Nanobody variants against a gamma-butyrobetaine hydroxylase-like domain

The target is Gamma-butyrobetaine hydroxylase-like N-terminal domain-containing protein, from Pseudomonadota.

Target sequence: MTPQSDTPKVTGLKLKRKSRQLEISFDNGQQFTLSCELLRVYSPSAEVHGHGNPVLVTHKKNVNINAITPVGNYAVKLVFDDGHDTGLYSWKVLYDLASNQVDLWENYLARLRAAKASREPLIDMAVKYHT

Starting nanobody, numbered sequentially along the chain: EVQLVESGGGVVQPGGSLRLSCAASGFTNSTYSMYWYRQAAGIERELIASISSRDMTYYVDSVKGRFTISRDNSENTMYLQMNSLRAEDTGLYYCAKPKENLNGILIIDEDIIDVWGQGTLVTVSS

All structures and binding effects here are computed, not measured.

1. What does Ile108Trp, in the binder's CDR3, do to the starting design? Result: Predicted affinity is about the same. Both residues form backbone-to-backbone hydrogen bonds with target Leu13 and Leu15 and rest against target Lys14, although binder Asp111 no longer packs against target Arg17. Pairing with this target strand relies on the main chain, which may explain why a larger side chain is tolerated. The starting sequence remains the working design.

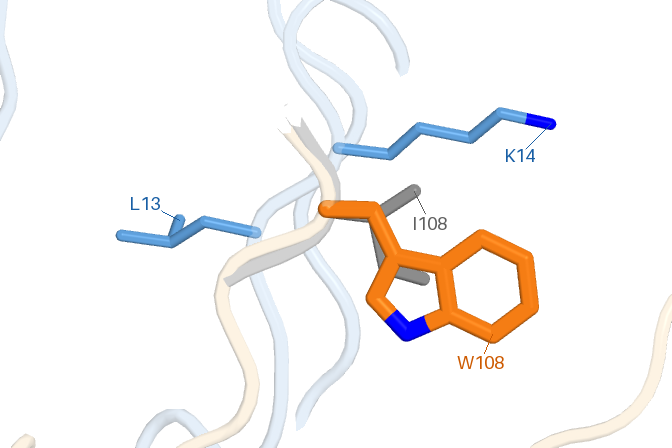
Ile108Trp, with the old side chain in gray, the new one in orange, and target Leu13 and Lys14 in blue. Dashes in these pictures mark polar contacts in a single prediction; only those that persist from model to model count as bonds in the text.

2. How does the CDR3 pair Leu102Val/Asn103His fare? Result: The modelled interface deteriorates sharply. Beforehand, binder Leu102 grazes target Pro70 and binder Asn103 lies against it. Afterward, the nanobody cannot be placed reliably, so there are no new contacts to interpret. This design cannot separate the two mutations, and neither is kept.

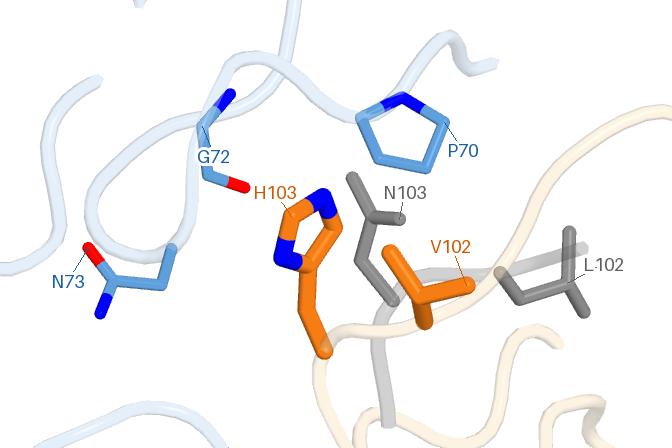
Leu102Val/Asn103His beside target Pro70, Gly72 and Asn73.

3. What follows from Asn29Phe in CDR1? Result: Predicted affinity is higher, and this becomes the working design. Neither side chain makes lasting contact with the target, but binder Tyr58 in CDR2 gains a hydrogen bond to target Lys14. The benefit may be indirect, perhaps through a shift in how the binder's loops sit.

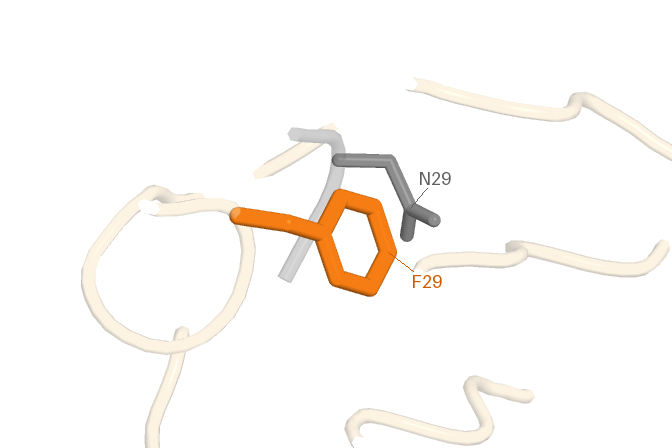
Asn29Phe, with no target residue near enough to be drawn.

4. What is the effect of Gly104Asn in CDR3? Result: The design has lower predicted affinity, so glycine stays. Either residue only brushes target Thr11, and the contacts do not explain the loss. Glycine allows backbone shapes that other residues adopt less easily, and the loop may need that freedom.

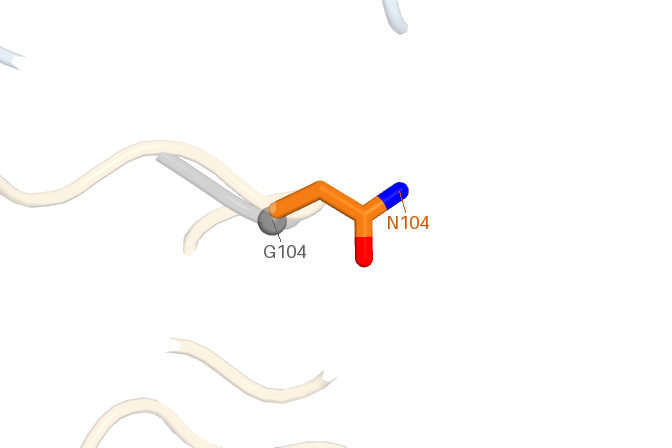
Gly104Asn, with no target residue within drawing range.

5. How does the interface respond to Ile107Asn in CDR3? Result: Predicted affinity is far lower. Binder Ile107 sits against Ile68 and Pro70 on a target strand, whereas the asparagine variant has no dependable bound position. A polar amide is probably a poor partner for this hydrophobic patch. The working design retains isoleucine.

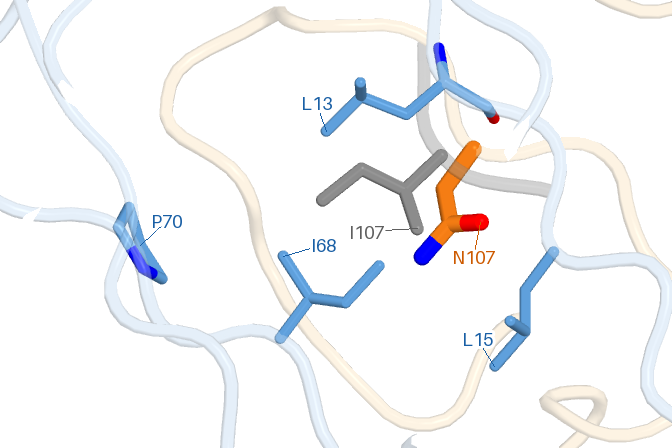
Ile107Asn among target Leu13, Leu15, Ile68 and Pro70.

6. What happens with Asn103Ile in CDR3? Result: There is a large deterioration in the modelled interface, and the mutation is dropped. In the working design, Asn103 touches target Pro70 and hydrogen-bonds to the backbone of target Gly72. With isoleucine, no convincing complex emerges. A nonpolar side chain that branches close to the backbone may fit badly against this target loop.

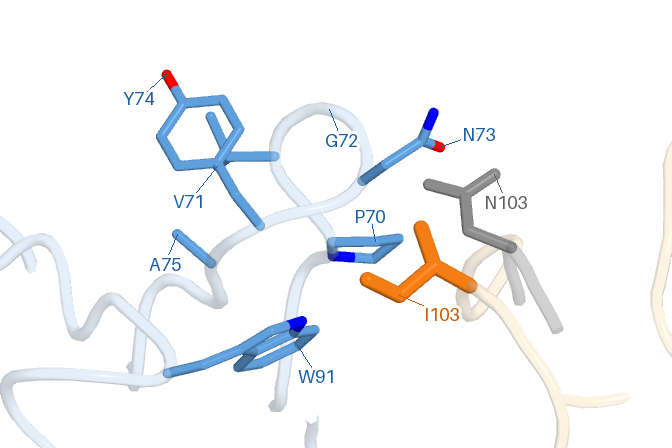
Asn103Ile near the target stretch from Pro70 to Ala75 and target Trp91.

7. What does Met56Tyr do in CDR2? Result: The modelled interface improves, and Tyr56 joins the working design. Both methionine and tyrosine lie against target Thr11, so no new partner accounts for the gain. A flat, rigid ring may cover this part of the strand better than a flexible chain.

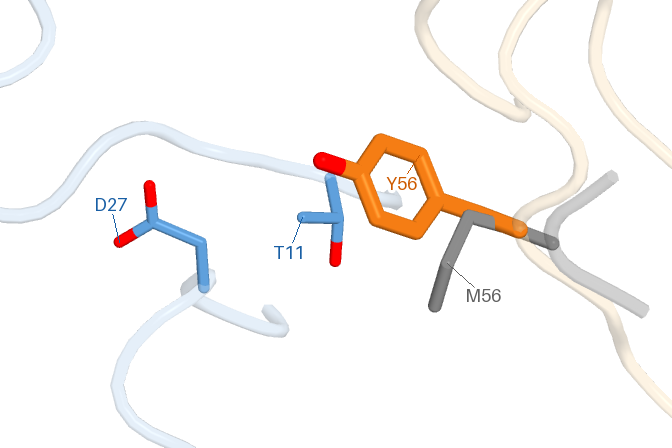
Met56Tyr with target Thr11 and Asp27.

8. How does Glu110Asp/Asp111Ala, further along CDR3, compare with the working design? Result: Predicted affinity is higher, and both mutations are carried forward. Binder position 110 has no persistent target contact before or after. Binder Asp111 gives up a salt bridge to target Arg17, which the alanine scarcely reaches. These contacts do not explain the gain, and neither mutation can be credited alone, but that salt bridge appears dispensable.

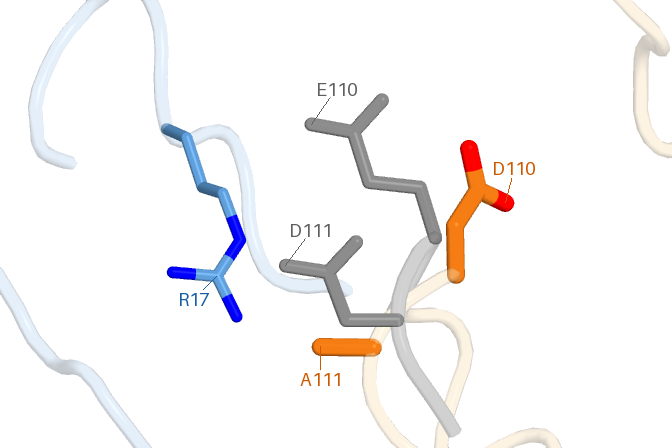
Glu110Asp/Asp111Ala shown with target Arg17.

9. What comes of Asn103Thr/Ala111Asn in CDR3? Result: The modelled interface deteriorates, leaving the working design unchanged. Binder Thr103 preserves the contact with target Pro70 and the hydrogen bond to the target Gly72 backbone, and also packs against that glycine. Binder Asn111, like alanine, only skims target Arg17. Threonine's branching may be awkward here, as suggested for isoleucine, but either mutation could be responsible.

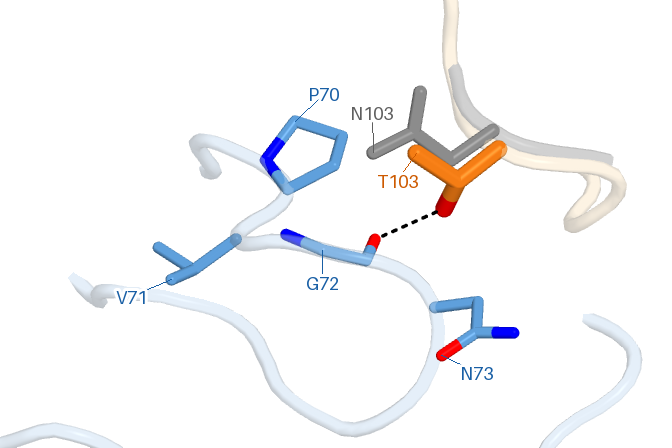
Asn103Thr beside target Pro70, Val71, Gly72 and Asn73.

10. Where does Ile105Asn, in CDR3, leave the design? Result: Its predicted affinity is much lower, and isoleucine is retained. Binder Ile105 spans target Thr11 on a strand and target Trp91 in a helix. With asparagine, the binder's placement becomes uncertain. The likely cost is the loss of hydrophobic packing against the tryptophan ring.

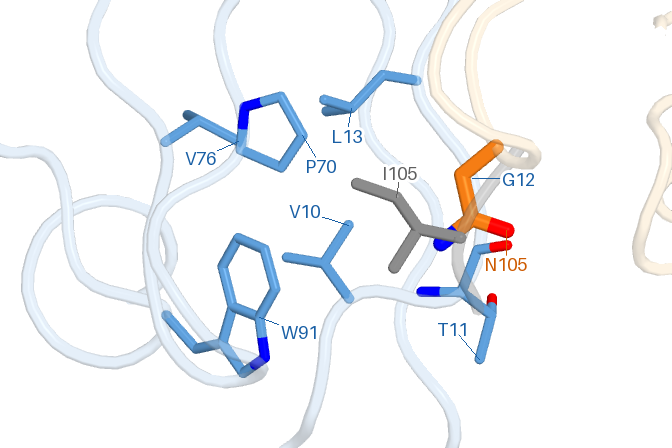
Ile105Asn with target residues including Thr11, Leu13, Val76 and Trp91.

11. What happens when Tyr56Leu/Asp109Asn changes CDR2 and CDR3 together? Result: The modelled interface deteriorates greatly, and neither mutation is kept. Binder Leu56 still meets target Thr11, though binder Ile105 loses its contact there. Binder Asn109 stays against target Leu15, but a hydrogen bond replaces the aspartate's salt bridge to target Arg17. Losing the charge is a plausible cause, and removing the previously helpful tyrosine may add to it.

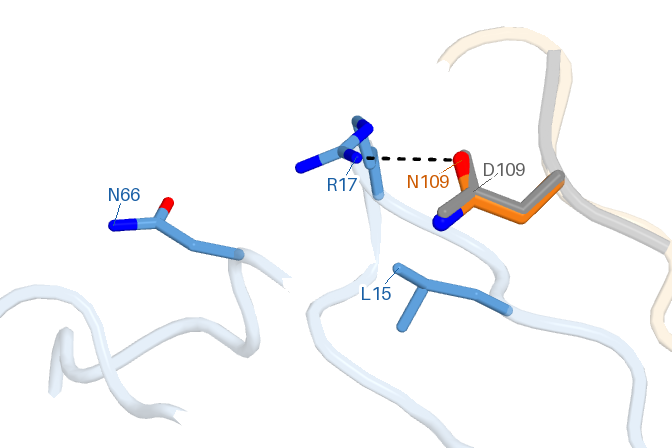
Asp109Asn with target Leu15, Arg17 and Asn66.

12. How does the design fare with Asn103Leu/Ile107Leu in CDR3? Result: Predicted affinity is far lower, so the working design stands. Binder Leu103 touches target Pro70 and Gly72 but cannot make the side-chain hydrogen bond. Binder Leu107 keeps target Ile68 while trading target Pro70 for Leu13. Elsewhere, binder Ile105 moves from target Thr11 to Leu13, and binder Asp110 gains contact with target Leu15 and a salt bridge to target Arg17. Binder Tyr58 stops packing against target Lys14, and binder Ile108 loses its backbone hydrogen bond to target Leu15. Together the mutations seem to displace the loop and loosen its strand pairing, though their separate shares are unknown.

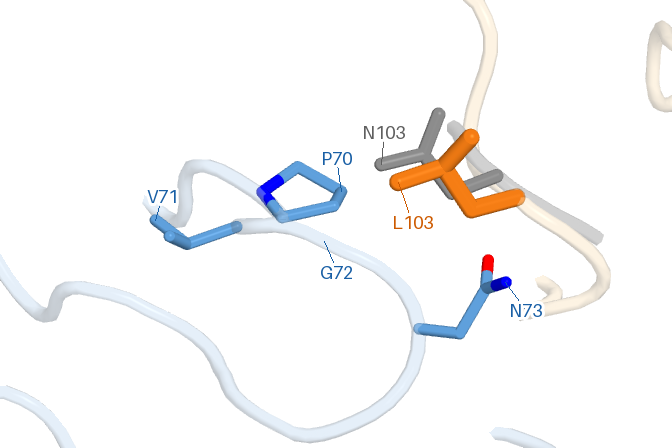
Asn103Leu alongside target Pro70, Val71, Gly72 and Asn73.

13. What does Asn103His do by itself? Result: Predicted affinity is essentially unchanged, and the working design keeps asparagine. Histidine rests against target Gly72 and Asn73, giving up the target Pro70 contact and the hydrogen bond to target Gly72. That bond therefore seems replaceable when another polar residue fits the loop. The loss in design 2 now points toward Leu102Val or the combination, although the surrounding binder sequence has since changed.

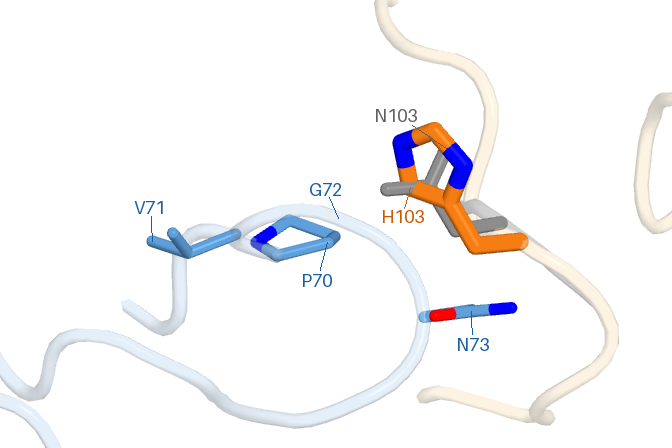
Asn103His next to target Pro70, Val71, Gly72 and Asn73.

14. What is the outcome of Leu106Ser in CDR3? Result: The modelled interface deteriorates, and leucine stays. Both residues make main-chain hydrogen bonds with the backbone of target Thr11 and Leu13, so the contacts offer no direct explanation. Leucine may better support an extended backbone or shield those bonds from water.

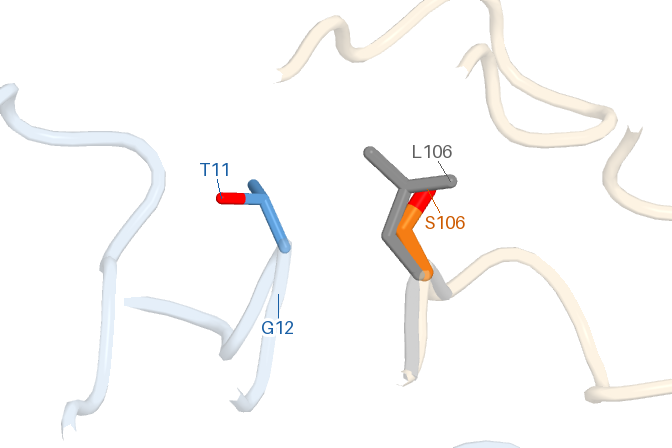
Leu106Ser beside target Thr11 and Gly12.

15. How does Asp109Gln in CDR3 affect the design? Result: Predicted affinity is much lower, and aspartate is retained. Binder Asp109 nestles against target Leu15 and forms a salt bridge with target Arg17, while the glutamine variant yields no trustworthy binding arrangement. Glutamine is both neutral and longer. Taken with design 11, this suggests that the negative charge matters, and length may too.

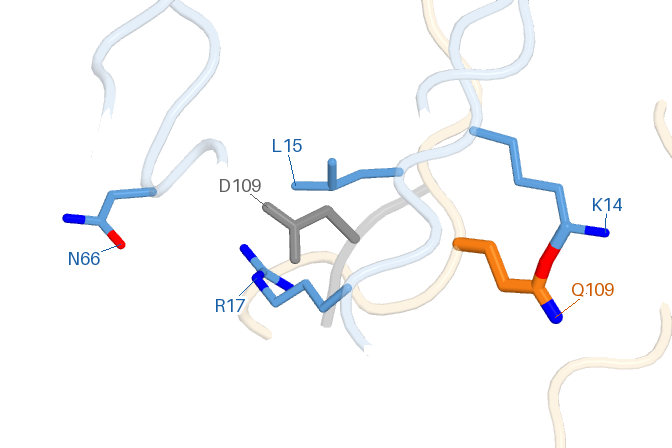
Asp109Gln with target Lys14, Leu15, Arg17 and Asn66.

The best overall is design 8, which carries Asn29Phe/Met56Tyr/Glu110Asp/Asp111Ala. Its predicted affinity is far higher than that of the starting nanobody, and its interface is modelled with confidence.

Final sequence: EVQLVESGGGVVQPGGSLRLSCAASGFTFSTYSMYWYRQAAGIERELIASISSRDYTYYVDSVKGRFTISRDNSENTMYLQMNSLRAEDTGLYYCAKPKENLNGILIIDDAIIDVWGQGTLVTVSS

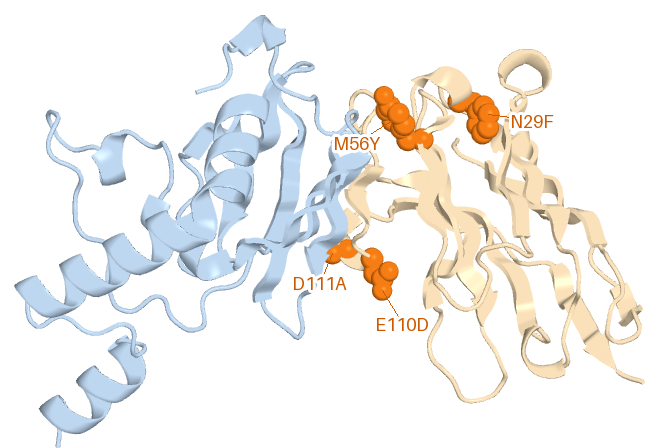
The whole final complex, with the target in pale blue, the binder in pale orange, and side chains that differ from the start as orange spheres.

The predictions favor a binder whose CDR3 pairs with a target strand, joining the backbone of binder Leu106 and Ile108 to target Thr11, Leu13 and Leu15. Binder position 108 tolerates tryptophan, while 106 does better with leucine than serine. Around this pairing, they favor hydrophobic side chains at binder 105, against target Thr11 and Trp91, and at binder 107, against target Ile68 and Pro70. Aspartate is preferred at binder 109, facing target Arg17.

Near target Pro70 and Gly72, the preferred binder residues are Leu102 and either asparagine or histidine at 103, followed by Gly104. In CDR2, binder Tyr56 covers target Thr11 and binder Tyr58 engages target Lys14. Binder Phe29 and the Asp110/Ala111 pair raise predicted affinity with little or no direct contact.

On the binder, the predictions argue against polar replacements at 105 to 107, a neutral amide at 109, asparagine at 104 and isoleucine at 103. Valine at 102, threonine or leucine at 103, and leucine at 56 or 107 are also suspect, though each appears only alongside a second mutation.